Engineer: The surface this binder covers is a largely helical face of a mobilization protein from Alphaproteobacteria, with hydrophobic side chains set among polar and charged ones. The binder is a 69-residue minibinder.

The target, possibly one domain of the protein: MTSSGSDTRQRQTTLTARFNDQEAEAIRQIADRAGVPVASYLRAAALNRSPGRAIRRPTVNHETAARLLGNLGRIAQTLRAAAEAGQLDPAEPTVAAALRDIAEMRTVCFEALGREP

The starting binder: MTRAERNVQLLAELKEDLVAAIRQSARVGGPEAADRLRDILTRFVRLWRSKTSDADVKRAADETLRGFS

Structure prediction before any mutation:
Amino acid sequence: MTSSGSDTRQRQTTLTARFNDQEAEAIRQIADRAGVPVASYLRAAALNRSPGRAIRRPTVNHETAARLLGNLGRIAQTLRAAAEAGQLDPAEPTVAAALRDIAEMRTVCFEALGREP
Amino acid sequence: MTRAERNVQLLAELKEDLVAAIRQSARVGGPEAADRLRDILTRFVRLWRSKTSDADVKRAADETLRGFS
Repeated sequence: MTSSGSDTRQRQTTLTARFNDQEAEAIRQIADRAGVPVASYLRAAALNRSPGRAIRRPTVNHETAARLLGNLGRIAQTLRAAAEAGQLDPAEPTVAAALRDIAEMRTVCFEALGREP
Repeated sequence: MTRAERNVQLLAELKEDLVAAIRQSARVGGPEAADRLRDILTRFVRLWRSKTSDADVKRAADETLRGFS
């Protein structure tokens, strides 16, 4: 039954593109810093671009956003580990608010990866 | 590893990540974004500190809070 979600997955279409070595490495590094698969990064970047902007390369803002996304992911993992260790009740309003706000900030960072300065 | 030792280790790992995230959030969203994140994380670490009776965990939480300034 582990494949049931895959059988009904929302993304059944594959898009293909060719990249030169420099482009591929830059894209891999951004995705690695953000802690997401390359496909997820590419999809976010393509869908969240502002109309009318002809920006084709990652910028300093992309690198900073990717690093923040990764750091927030590690922070969320550490907070959950603290709750698992019994020091915090995950239902505590402050804990729930922190996890929610971190998730919202991660979403902002992920969307920013589709924007250029 | 005891529960207290695990919590001290987690707070030490958290401190460095939290400071980096606060600094980076200022670059992404300006000083107001960094202030919001600092406030949220400060409240969280204070809650953690208040829930433990272990002196080493309290000291680690205090060290973490000092790193936010």

Analyst: All the structures and outcomes here are computed, and none is measured. Each mutant is made from the working design, the best so far, and compared with it.

Engineer: Binder Ser25, on helix 1, only grazes target Leu68 and Met105. What does S25Y do?

Analyst: It ranks lower, with no reliable pose. The ring may need more room than this spot offers.

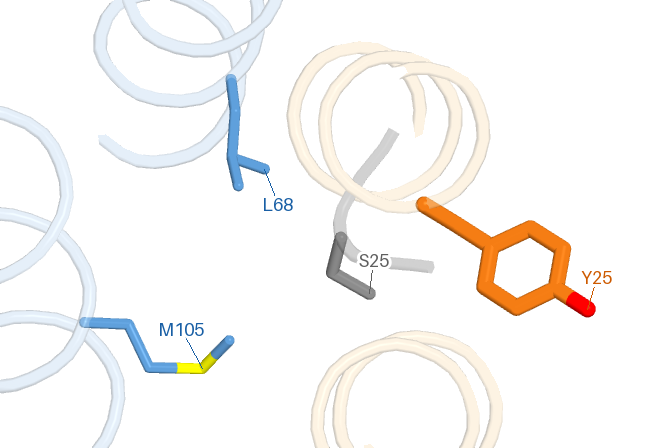
S25Y laid onto the earlier design's pose near target Leu68 and Met105, with the old side chain gray, the new one orange and target residues blue. Only one of the repeated predictions is pictured each time, with dashes for its possible hydrogen bonds; the discussion ignores those that don't recur across predictions.

Engineer: Binder Ala21 lightly touches target Leu68, Asn71, Leu72 and Ile75. How about A21M?

Analyst: That mutant underperforms in silico and cannot be placed with confidence. Light contact with several neighbors may signal a tight space.

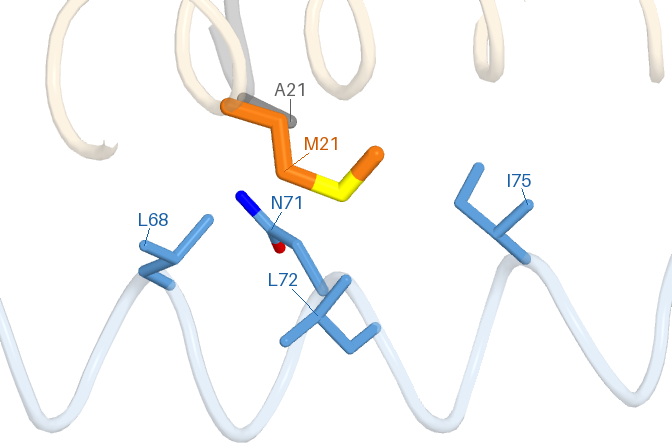
A21M with target Leu68, Asn71, Leu72 and Ile75.

Engineer: And N7Y, where binder Asn7 brushes Gln87 in a target loop?

Analyst: It comes out behind in the prediction, so we keep the starting design. Its pose is uncertain, leaving no contacts to explain why.

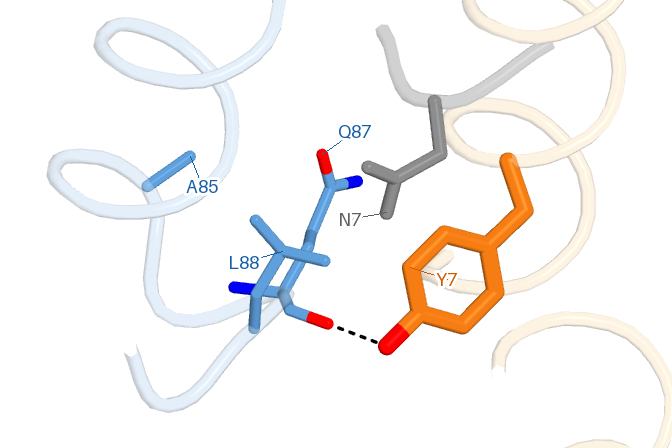
N7Y with target Ala85, Gln87 and Leu88.

Engineer: On helix 2, binder Ile40 rests against target Ala98 and Asp101, and binder Phe44 against target Leu79 and Leu88. What about I40R with F44L?

Analyst: The pair ranks far higher and becomes the working design. Arg40 lies along target Ala97, Ala98 and Asp101, forming a salt bridge with the aspartate. Leu44 fits against target Leu79, Val95 and Ala98. Arginine plausibly suits the acidic neighbor, and leucine may fit the hydrophobic patch better than a rigid ring, but neither change can be credited alone.

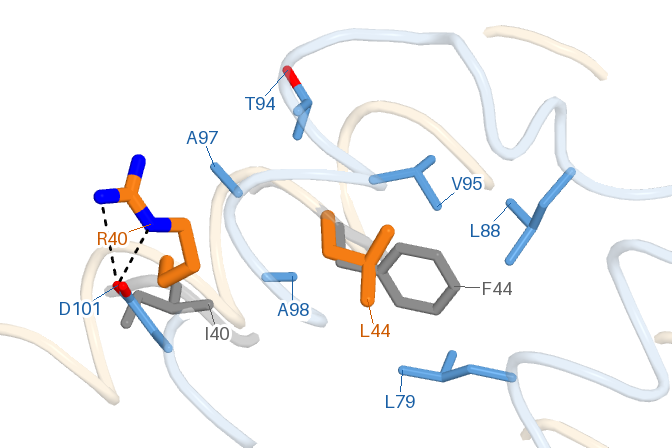
I40R and F44L with target Leu79, Leu88, Val95, Ala97, Ala98 and Asp101.

Engineer: Binder Arg27 touches target Thr64 and hydrogen-bonds to it. What happens with R27E?

Analyst: It is a better predicted binder and is carried forward. Glu27 keeps both interactions, while distant binder Arg3 gains a hydrogen bond to the backbone of target Gly86. The reversed charge may suit the surroundings, though the local contacts don't explain the gain.

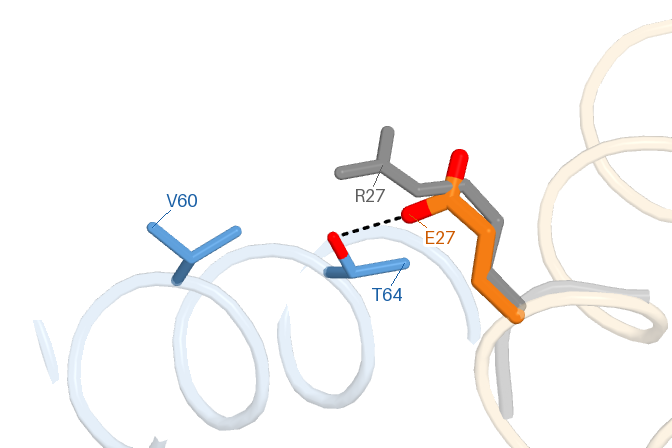
R27E with target Val60 and Thr64.

Engineer: Next door, binder Val28 nestles against target Thr64, Ala65, Leu68 and Cys109. How does V28E fare?

Analyst: It ranks far lower, and no dependable pose emerges. Burying a carboxylate in this mostly nonpolar patch probably costs too much.

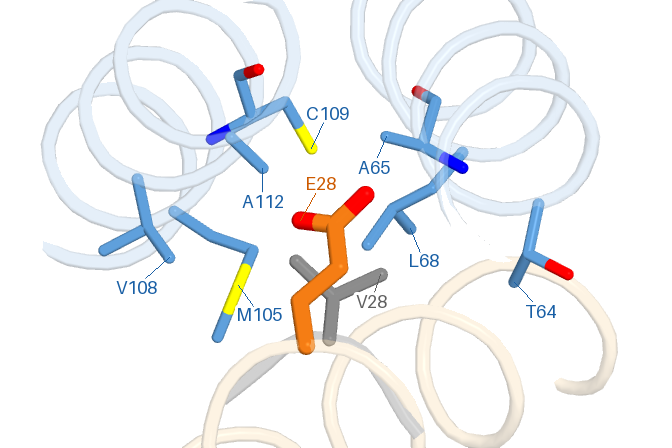
V28E laid onto the earlier design's pose near target Thr64, Ala65, Leu68 and Cys109.

Engineer: Back at binder Ala21, with its light contacts to target Leu68, Asn71, Leu72 and Ile75, what about A21L?

Analyst: It comes out far behind in the prediction. Leu21 reaches target Leu72, Ile75 and Met105, and binder Leu10 meets target Thr78. However, binder Gln24 and Ser25 lose contact with target Thr64 and Met105 respectively, and the Arg3 hydrogen bond goes. Together with A21M, this suggests that bulk here disturbs how the helix sits.

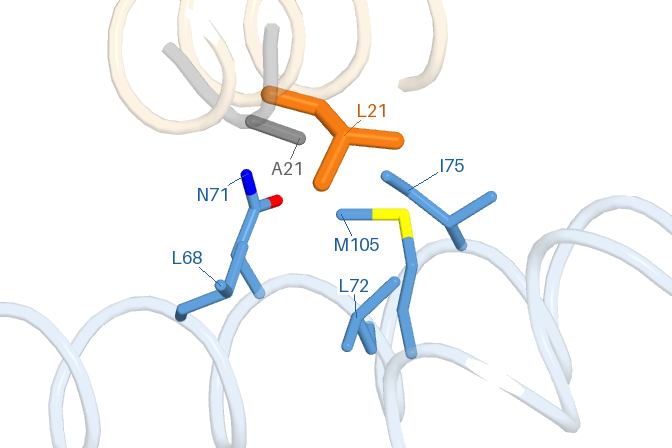
A21L with target Leu68, Asn71, Leu72, Ile75 and Met105.

Engineer: Binder Leu44 now sits among target Leu79, Leu88, Val95 and Ala98. What does L44K give?

Analyst: A much poorer predicted binder, without a trustworthy pose. Lysine's charge would likely be stranded among those hydrophobic side chains, cut off from water.

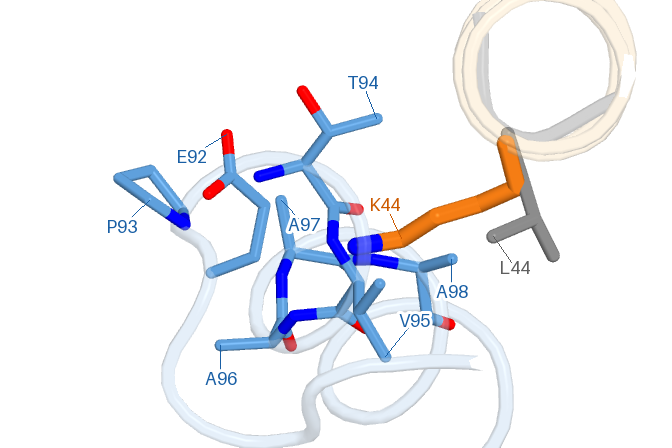
L44K laid onto the earlier design's pose near target Glu92, Thr94, Val95 and Ala98.

Engineer: Take Q24M with V28M. Binder Gln24 contacts target Thr64 and Leu68 and hydrogen-bonds to Asn71, while binder Val28 covers target Thr64, Ala65, Leu68 and Cys109.

Analyst: This mutant underperforms in silico. Met24 touches target Thr64, Arg67, Leu68 and Asn71 but lacks the hydrogen bond, and Met28 retains only Thr64 and Ala65. Binder Leu10 gains target Thr78, while binder Arg3 loses its hydrogen bond. Lost polar pairing or a poorer fit at position 28 could be responsible.

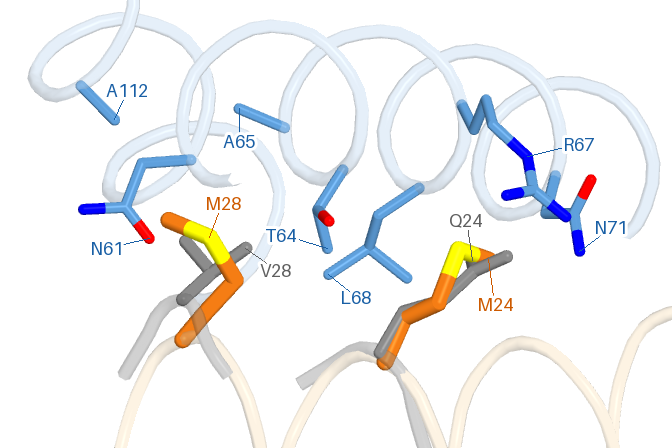
Q24M and V28M with target Thr64, Ala65, Arg67, Leu68 and Asn71.

Engineer: Binder Leu14 leans on target Ile75 and Thr78, and binder Leu18 on that same isoleucine. What about L14S with L18V?

Analyst: Together they rank lower. Val18 still meets target Ile75, but Ser14 only skims Thr78. Binder Leu10 picks up that threonine, while binder Leu44 loses target Val95 and the Arg3 hydrogen bond disappears. Reduced hydrophobic cover at position 14 is a plausible cause, though that change isn't isolated.

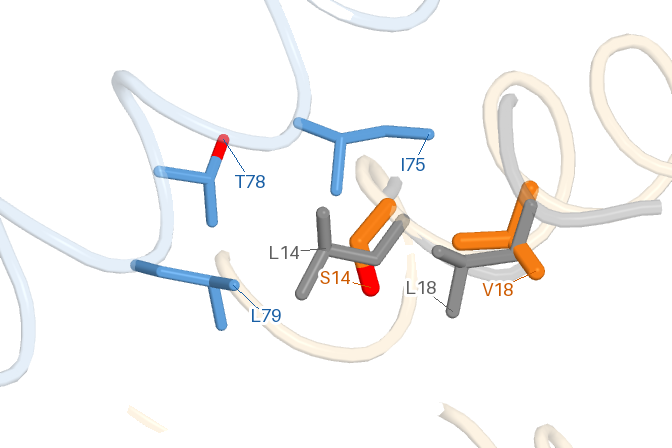
L14S and L18V with target Ile75, Thr78 and Leu79.

Engineer: And L18G alone, removing that side chain from against target Ile75?

Analyst: It outperforms the working design in silico and replaces it. Gly18 hardly reaches the isoleucine, but binder Leu10 gains target Thr78 and Ala81, and binder Leu37 gains target Met105. Binder Arg40 is also no longer close to the like-charged target Arg100. Binder Leu14 and Ser25 give up target Thr78 and Met105 respectively. Removing the side chain may let the helices settle more favorably overall.

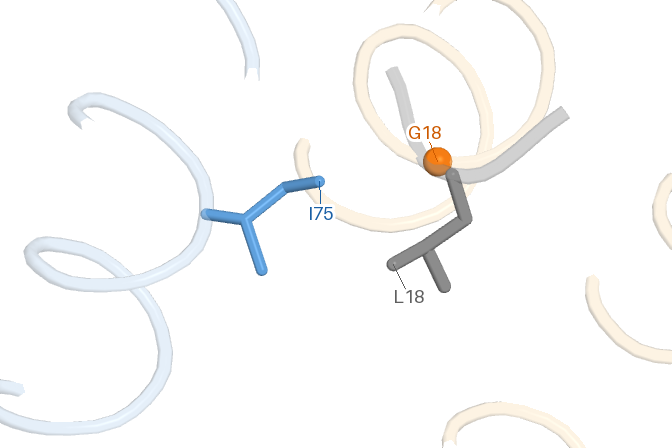
L18G with target Ile75.

Engineer: Binder Leu10 now lies across target Thr78, Ala81 and Ala82. How does L10A compare?

Analyst: It ranks about level, so Leu10 stays. Ala10 makes only faint contact with target Thr78, suggesting that the leucine's packing is dispensable.

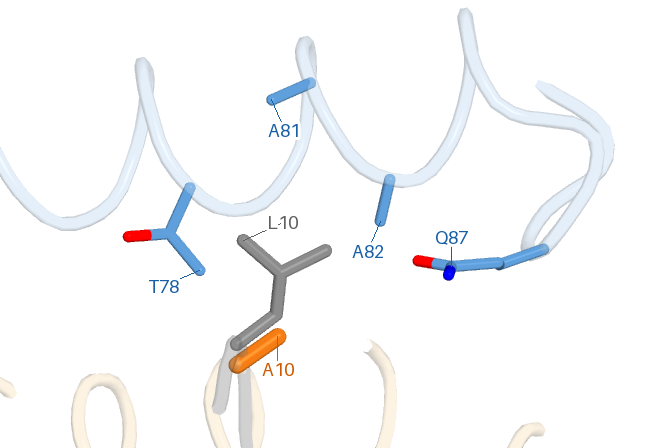
L10A with target Thr78, Ala81, Ala82 and Gln87.

Engineer: What about E13Q, where binder Glu13 just reaches target Thr78?

Analyst: The prediction is essentially unchanged, and Glu13 remains. Gln13 is equally peripheral, which probably explains the tie, although binder Arg40 is again near target Arg100.

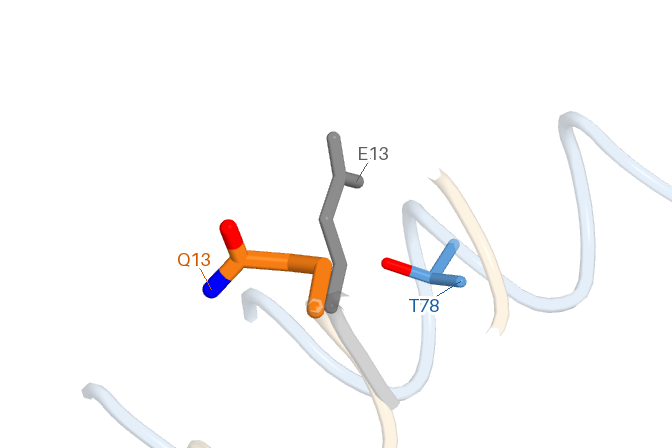
E13Q with target Thr78.

Engineer: Binder Leu47 contacts target Glu92 and Thr94. What does L47K do?

Analyst: It comes out about even in the prediction and isn't kept. Lys47 forms a salt bridge with target Glu92 but loses Thr94. Water competes for exposed charges, so the bridge may only offset the lost packing.

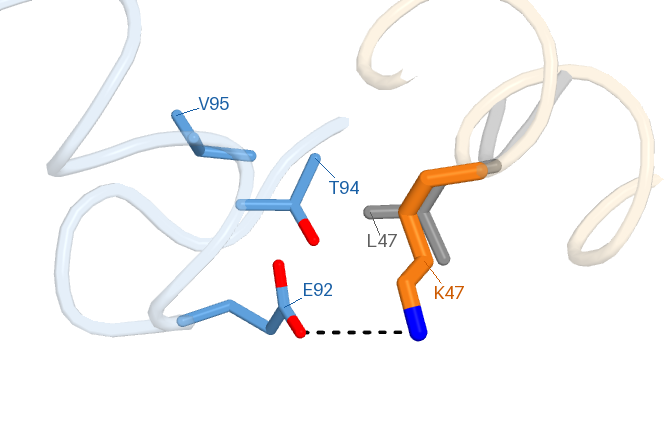
L47K with target Glu92, Thr94 and Val95.

Engineer: Binder Asp17 touches target Arg74 and Ile75, with a salt bridge to the arginine. And D17L?

Analyst: The ranking hardly moves, so Asp17 stays. Leu17 touches both residues without the bridge, and nonpolar contact perhaps compensates.

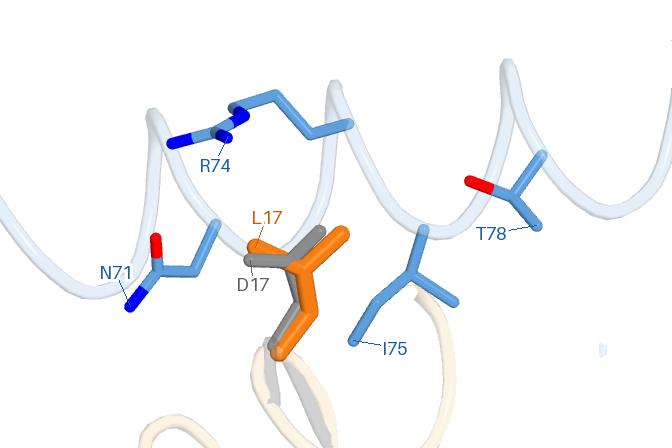
D17L with target Asn71, Arg74, Ile75 and Thr78.

Engineer: Consider L10Y with R43M. Binder Leu10 covers target Thr78, Ala81 and Ala82, while binder Arg43 grazes target Thr94.

Analyst: The mutant performs about the same in silico, and neither change is kept. Tyr10 adds target Gln87 to the leucine's contacts, while Met43 remains marginal. Binder Arg3 gains a hydrogen bond to target Gln87, and binder Arg36 a salt bridge to target Glu104. The contacts don't explain why these additions bring no advantage.

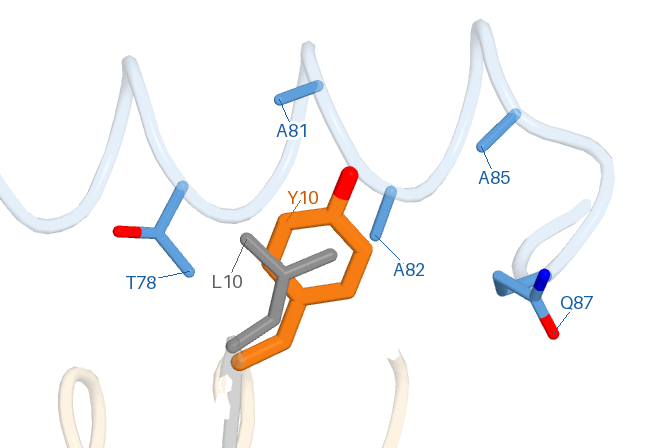
L10Y with target Thr78, Ala81, Ala82, Ala85 and Gln87.

Engineer: Binder Asn7 now rests on target Gln87, and binder Gly29 has no steady partner. What about N7A with G29M?

Analyst: That pair comes out ahead in the prediction and becomes the working design. Ala7 still touches target Gln87, which gains a hydrogen bond from binder Trp48. Met29 reaches target Met105 and Val108. Covering that hydrophobic patch is a plausible benefit, but the smaller residue at position 7 could also contribute.

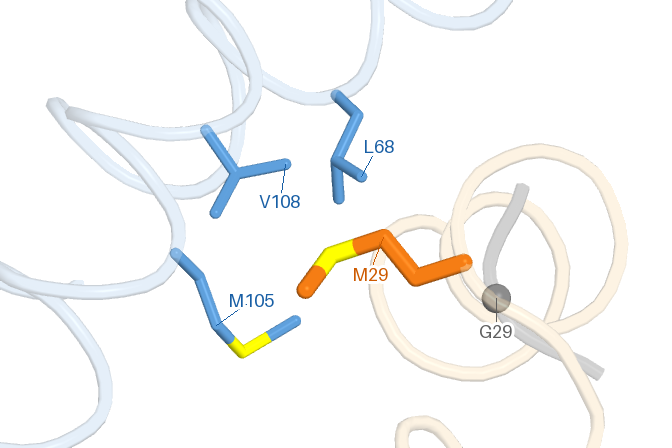
G29M with target Leu68, Met105 and Val108.

Engineer: Which design is best overall?

Analyst: That one, which ranks far higher than the start and carries N7A, L18G, R27E, G29M, I40R and F44L.

Its sequence: MTRAERAVQLLAELKEDGVAAIRQSAEVMGPEAADRLRDRLTRLVRLWRSKTSDADVKRAADETLRGFS

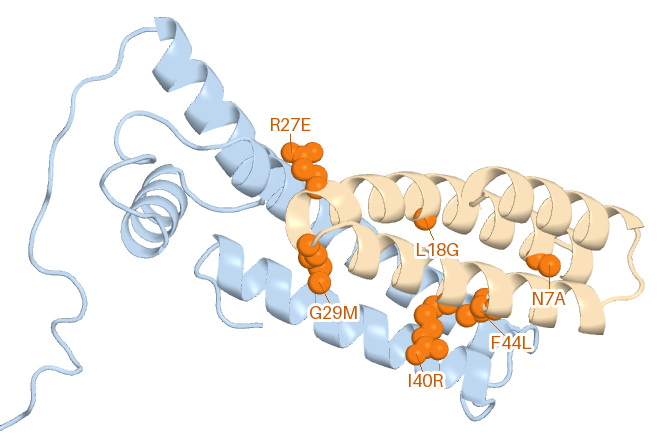
The whole final complex, with the target pale blue, the binder pale orange and side chains that differ from the start as orange spheres.

Engineer: So what does this target want from a binder?

Analyst: The predictions favor a closely fitted hydrophobic center with polar partners around it. On binder helix 2, that means leucine at 44 against target Leu79, Leu88 and Val95, together with arginine at 40 facing target Asp101.

On binder helix 1, they favor valine at 28 against target Thr64, Ala65 and Leu68, alanine at 21, glycine at 18 and glutamate at 27. Paired changes also support leucine at 14 over target Ile75, glutamine at 24 hydrogen-bonding to target Asn71, and methionine at 29 over target Met105 and Val108, accompanied by alanine at 7.

Binder positions 10, 13, 17, 43 and 47 tolerate the substitutions tried, even when a salt bridge comes or goes. The predictions argue against charge in the hydrophobic contacts at 28 and 44, and against bulky side chains at 7, 21 and 25.